# Side-chain recognition between a minibinder and cobalt-precorrin-8 methylmutase

The starting design was an 85-residue, four-helix minibinder set against a patch of helices and loops on bacterial cobalt-precorrin-8 methylmutase. All structures and binding effects described here were computed, and none was measured.

Target sequence: MSATGTDQKDRSHIYKLYESPVAPEEIEARSFEAIDQEATSHSFSDDEWIVVRRMIHTTADFSLIGDVKFSPGAIQSACEALRAGASLYADSNMIKSGLSLMRLKAVFPDYTKDKILCHIADEDVAEECKKAGLPRSLYAIRKARPHLDGAVIAIGNAPVALLELNRMIAEGEVKPAVVIAMPVGFVHVIESKEELMGIDAEYITIQGRRGGSGIAVSVVHSLLAIASDQKSGD

Starting design: GVNLRDFFTPQDFEELKHLIAVDDPEQFLNFELATIRSMSPEEQRAVLRSKIAFTKDFLQLAEDEKIRRLLRKLIRVYQRELASV

Predicted complex (target, then binder):
């Protein structure tokens, strides 16, 4: 109790919440407004900023602004694919579990969870990677190859999956709608992203070693928001 | 700090390979925690709160009980790390 204190500057911040309550569903919108105010300078288009803003919200990291890269057609191609009910590929079960079926159905009402492909736990993939002595993620994306044309591909951890995808694109085997390339780590990560940016692909990525499943999911969800908002803006 | 073997059994580490798509999940998570610990305390708290919130969002959407159990353990790892900042 601060009955003896008279300096209103020292009131606990919780009292501001009591005076101006915020509904739980409004908290995200207020976070975006705060990010807009703090991020006073960038060269992203309006749609690109919607994507980057959600990435910042997700990570609490404004330094991303300098490293996020979009190919020229990335957002348009991704949104067209999502509105058409395109398959999604996820390199991990975390991404598959984190993708909101409700948000997907808001864009394509007949969407089902089985259109989100993730083969990392498949028994035949485990057998192949053990036999070859190579990473499981390589064989997981290779198994998905028949479904990668026109797909939205989300890679949140595995640079070797991205390297194999890059090979398939460069050799004309597949043409995804967009590659969301957010692998993390020290080996092959930078190389896989730089290679992607140099081939004939639509992509969204972060230069350097940063990435993650959370960022990959944030990008897909921001693209779904853009795709669902056809005539009314943000 | 946090010892991952206090939270995950050997079988849990095998299942984590699928959840986070890495061949050595213990090494991956230890590197993640080490990276966080190199930040200022304020940055550590911000990153850990963000990871907890994201993992809770994934848990809310996950249907597979094995995945849900691993996500709950990840949340506890990040919460314990946050408490020691």

The end of the binder's first helix lay along the target's backbone, with H18 and L19 forming main-chain hydrogen bonds to target N93 and M94. Just beyond, binder A21 nestled against target D91, S92 and I120, while F28 in helix 2 met target N157 and V184. Helix 3 laid S50, F54, F58 and L61 across a surface running from target T58 to G98.

Each variant was compared with its parent, the best design up to that point. Residues belong to the binder unless marked as the target's.

## 1. I to Q at position 67

This swap was predicted to leave the binder far less able to bind the target. I67, in helix 4, had only grazed target N93 and S97, and the variant could not be placed reliably. Such light contacts do not explain the loss, though the hydrophobic isoleucine may have supported the binder's own fold.

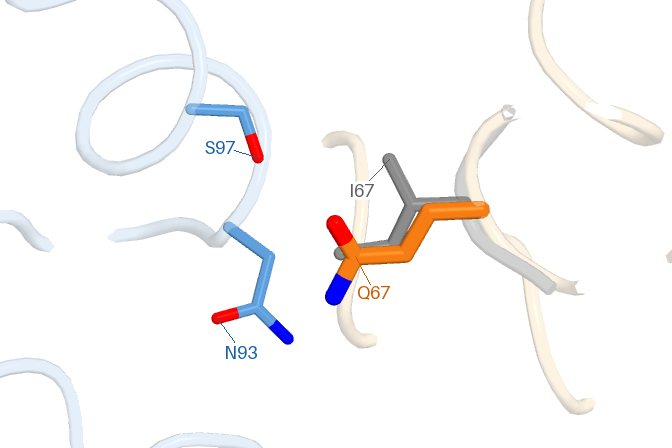
I to Q at position 67, overlaid on the parent's pose, with the old side chain gray, the new one orange, and target N93 and S97 blue. Throughout, dashed lines are the polar contacts of just the one model drawn; some don't hold up in repeat predictions, and the text doesn't count them.

## 2. L to M at position 19 and F to V at position 54

Modelled binding strength seemed about level with that of the parent, which was retained. Methionine kept leucine's packing and backbone bond with target M94 and added a hydrogen bond to target S92. Valine scarcely reached target T58 and G214, where F54 had rested, but F58 gained contact with target S213 and G214, perhaps compensating.

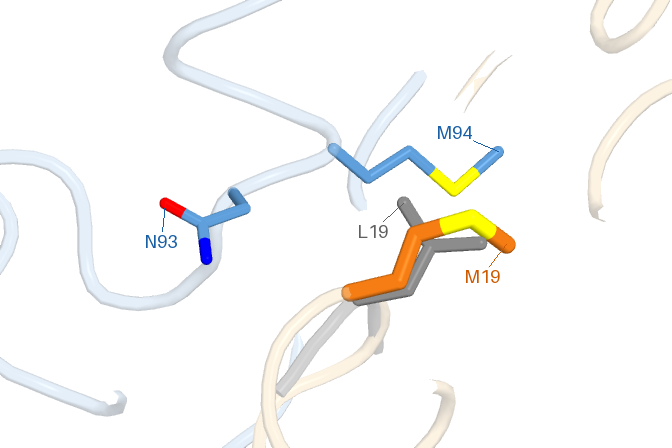
L to M at position 19, beside target N93 and M94.

## 3. S to A at position 50

With this swap, the direction of predicted binding was upward, and the variant became the parent. Serine had hydrogen-bonded to the backbone of target T58, whereas alanine rested against target T59. Elsewhere, H18 lost its hydrogen bond to target R136. Alanine favors helices and has no hydroxyl to strip of water, which may have outweighed both lost bonds.

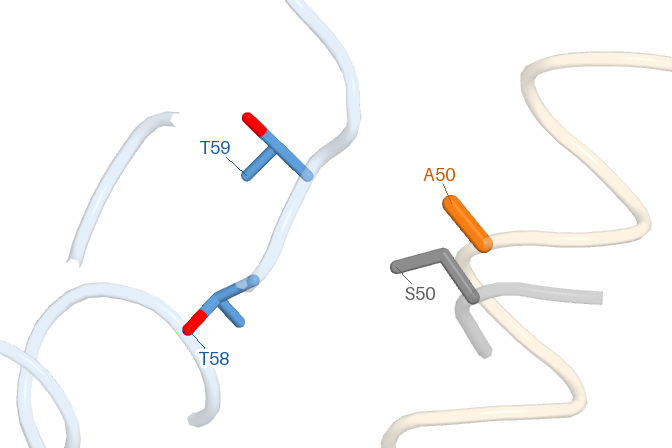
S to A at position 50, with target T58 and T59.

## 4. L to F at position 61 and I to M at position 67

Compared with the parent, the pair was predicted to reduce affinity and was dropped. L61 had fitted against target G98, but phenylalanine only brushed target S97. Methionine kept position 67 against target S97 and also reached target N93. The rigid ring may have fitted poorly, despite contacts gained elsewhere, although neither swap was tested alone.

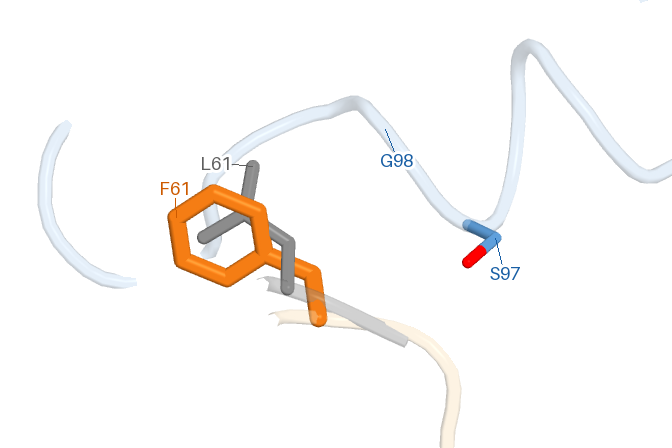
L to F at position 61, near target S97 and G98.

## 5. A to R at position 21

The arginine variant was expected to be far less able to bind the target. Alanine's methyl group, on the loop after helix 1, had been tucked among target D91, S92 and I120. No dependable bound arrangement emerged with arginine, probably because the space could not hold a long, charged side chain, even with an aspartate nearby.

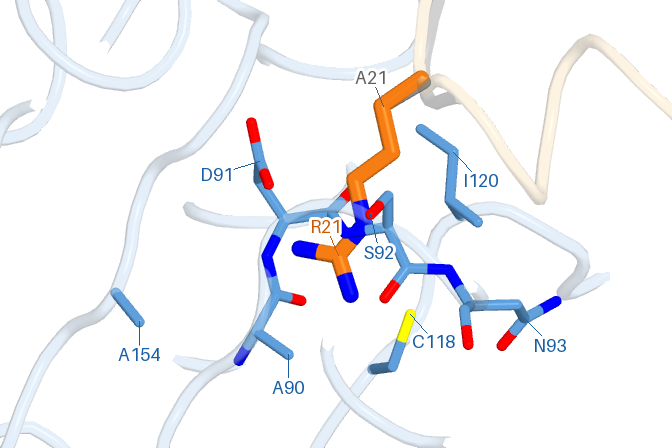
A to R at position 21, overlaid on the parent's pose among target residues including D91, S92 and I120.

## 6. I to L at position 20 and E to R at position 43

Computed binding strength was higher than for the parent, and both swaps were carried forward. Position 20 kept its backbone hydrogen bond to target N157. E43, in helix 3, had made no lasting contact, whereas arginine formed a salt bridge with target D61. Replacing an acid near that aspartate plausibly helped, but leucine's share could not be separated.

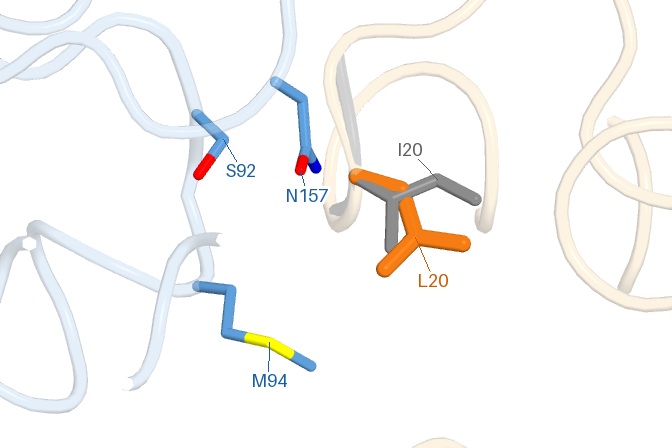
I to L at position 20, with target S92, M94 and N157.

## 7. L to H at position 20 and F to V at position 58

Predicted binding moved sharply upward, making this variant the parent. Histidine preserved the backbone bond to target N157. F58 had lain against target M94, G98 and V217, while the smaller valine met target M94, S97 and G98. Nearby, F54 left target T58 and gained target M94, and I67 settled against target N93. Removing one ring may have let helix 3 seat better, although histidine could also have contributed.

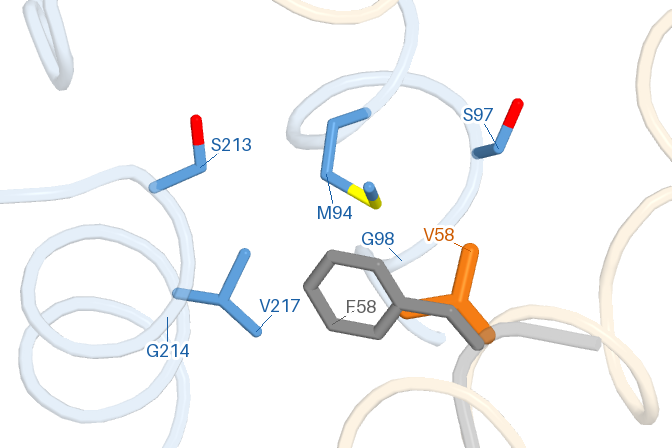
F to V at position 58, with target M94, S97, G98, S213, G214 and V217.

## 8. H to N at position 20

This swap was predicted to roughly preserve affinity, and H20 stayed. Asparagine made the same backbone hydrogen bond to target N157 as isoleucine, leucine and histidine had, suggesting that this position worked mainly through its main chain.

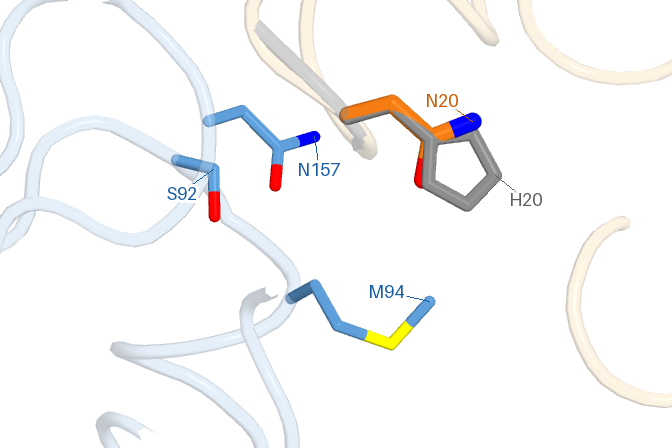
H to N at position 20, beside target S92, M94 and N157.

## 9. H to D at position 18 and F to Y at position 28

The two swaps were expected to leave the binder about as able to bind as before, and neither was kept. Aspartate retained the backbone bond to target N93 and formed a salt bridge with target R136, but gave up histidine's contact with target I120. Tyrosine stayed against target N157 and added a hydrogen bond to it. The new polar interactions may only have repaid the lost packing and the cost of displacing water.

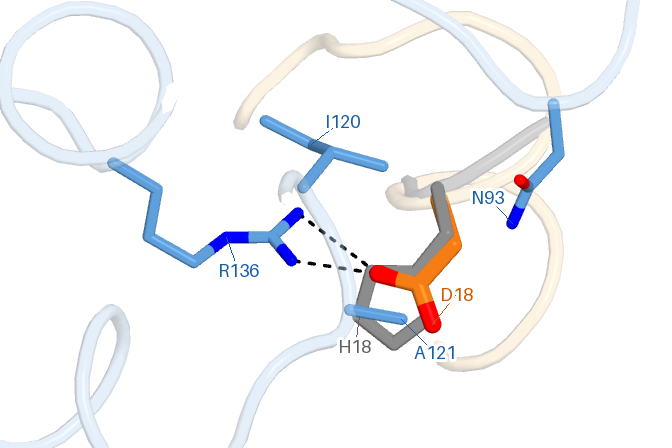
H to D at position 18, with target N93, I120, A121 and R136.

## 10. R to E at position 43 and L to D at position 61

Modelled binding strength was lower than for the parent. Glutamate lost both arginine's salt bridge with target D61 and its hydrogen bond to the backbone of target A60. Aspartate only skimmed target S97, S100 and K113, where leucine had sat against target G98 and S100. Either loss could have accounted for the decline.

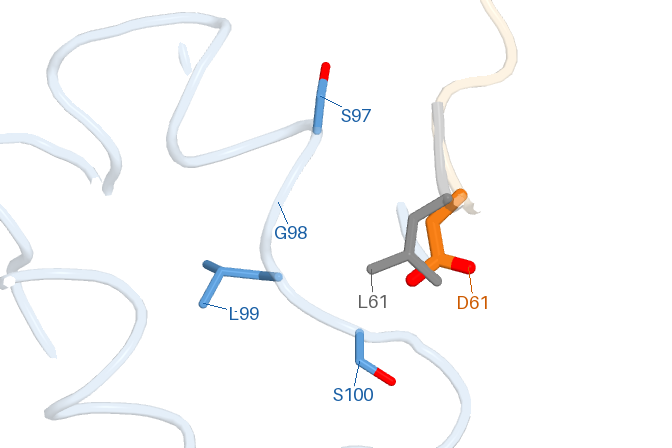
L to D at position 61, alongside target S97 through S100.

## 11. F to L at position 28 and A to I at position 50

The computed effect on binding was downward. Leucine made only glancing contact with target N157 and V184, where the ring had leaned on the former. Isoleucine met target T58 and A60 in place of target T59. Lost aromatic packing, extra bulk under helix 3, or both may have been responsible.

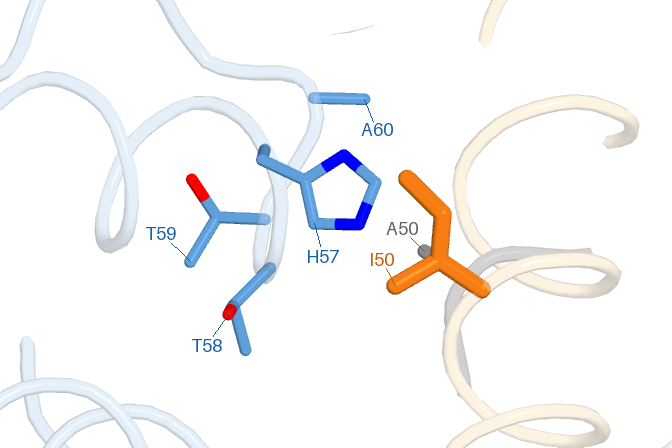
A to I at position 50, facing target H57 through A60.

## 12. A to L at position 50 and F to L at position 54

Relative to the parent, these swaps were predicted to reduce affinity. L50 touched target T58 as well as T59. L54, however, reached only target T58, whereas phenylalanine had spanned target M94, S213, G214 and V217. Vacating that patch was a likely cause, though the larger residue at position 50 may have shared in it.

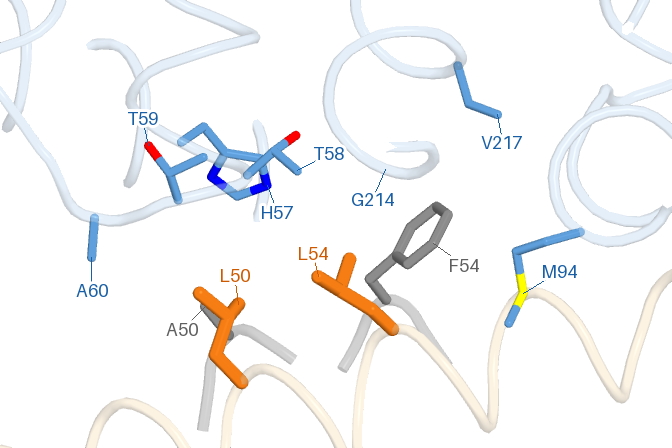
A to L at position 50 and F to L at position 54, with target residues including T58, T59, M94, G214 and V217.

## 13. R to Q at position 43

The glutamine variant was predicted to be about as able to bind as the parent, which kept R43. The salt bridge with target D61 disappeared, while the hydrogen bond to the backbone of target A60 survived. A long hydrogen-bond donor therefore seemed sufficient, even without a positive charge.

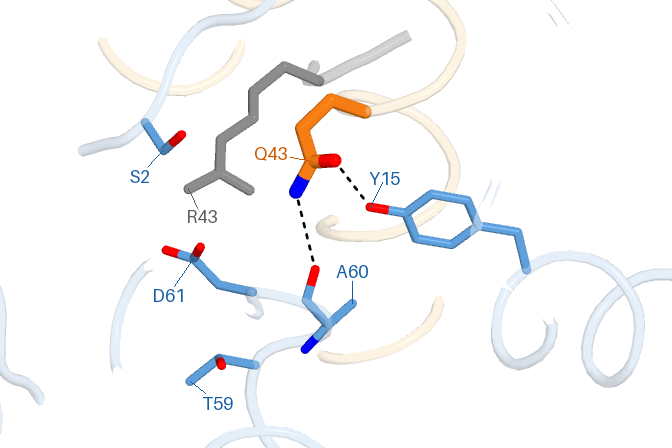
R to Q at position 43, with target residues including T59, A60 and D61.

## 14. L to Y at position 19 and R to I at position 43

Computed binding strength fell far below the parent's. Tyrosine still lay against target N93 and M94, but the backbone bond made by position 19 shifted from the latter to the former. Isoleucine lost arginine's polar interactions and hardly reached target A60. H18 also parted from target I120, and V58 and L61 from target G98, suggesting that the pair had disturbed the binder's seating more widely.

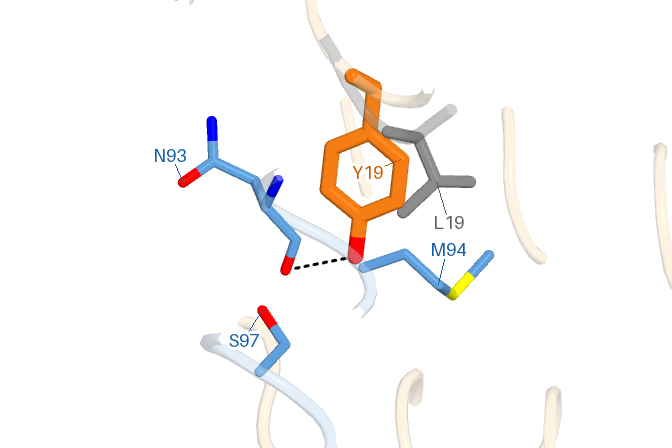
L to Y at position 19, near target N93, M94 and S97.

## 15. L to F at position 74

Predicted binding went steeply downward, and the parent stood. L74, in helix 4, had been in only marginal contact with target M94, and the variant yielded no trustworthy complex. That contact does not explain the result, but the larger ring may have disrupted packing among the binder's helices.

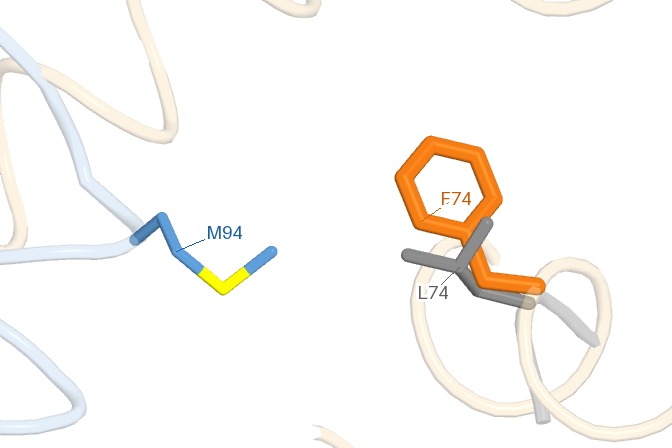
L to F at position 74, overlaid on the parent's pose near target M94.

## The final design

The best design was variant 7, predicted to bind far better than the start, with a confidently modelled interface. Its net swaps were I to H at position 20, E to R at position 43, S to A at position 50 and F to V at position 58.

Final sequence: GVNLRDFFTPQDFEELKHLHAVDDPEQFLNFELATIRSMSPERQRAVLRAKIAFTKDVLQLAEDEKIRRLLRKLIRVYQRELASV

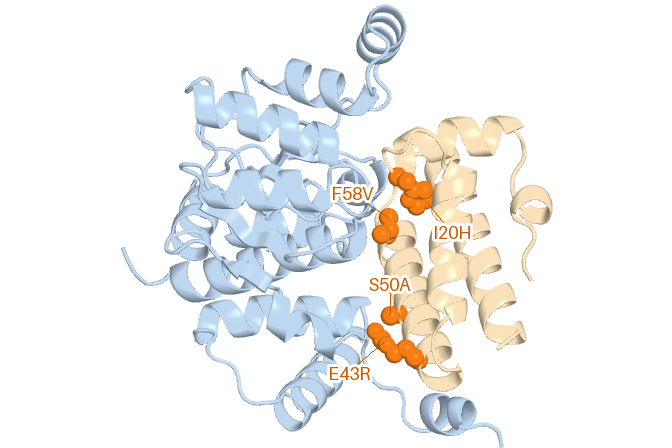
The final complex, with the target pale blue, the binder pale orange and the side chains that differ from the start as orange spheres.

## What the target wanted

The predictions favored backbone hydrogen bonds from positions 18 to 20 to target N93, M94 and N157, together with a nonpolar cluster of L19, F54, V58 and L71 around target M94. Position 20 accepted histidine or asparagine, while the enclosed position 21 appeared to need a small residue.

Along helix 3, they favored a long hydrogen-bond donor at 43, alanine at 50, phenylalanine at 54 beside a compact valine at 58, and leucine at 61. Valine at 54 was tolerated in a variant that still had F58, so one ring between those positions may suffice. An aromatic residue at 28 suited target N157. The preferences at 19, 28, 54, 58 and 61 rested on paired swaps and were less certain.

The clearest things to avoid were arginine at 21, glutamine at 67 and phenylalanine at 74, even though the original residues at the last two sites had scarcely met the target. Paired swaps also argued against tyrosine at 19, isoleucine at 43, acids at 43 and 61, a ring at 61 and extra bulk at 50. Added hydrogen bonds and salt bridges did not reliably raise predicted affinity, which seemed to depend more on side chains fitting the space available.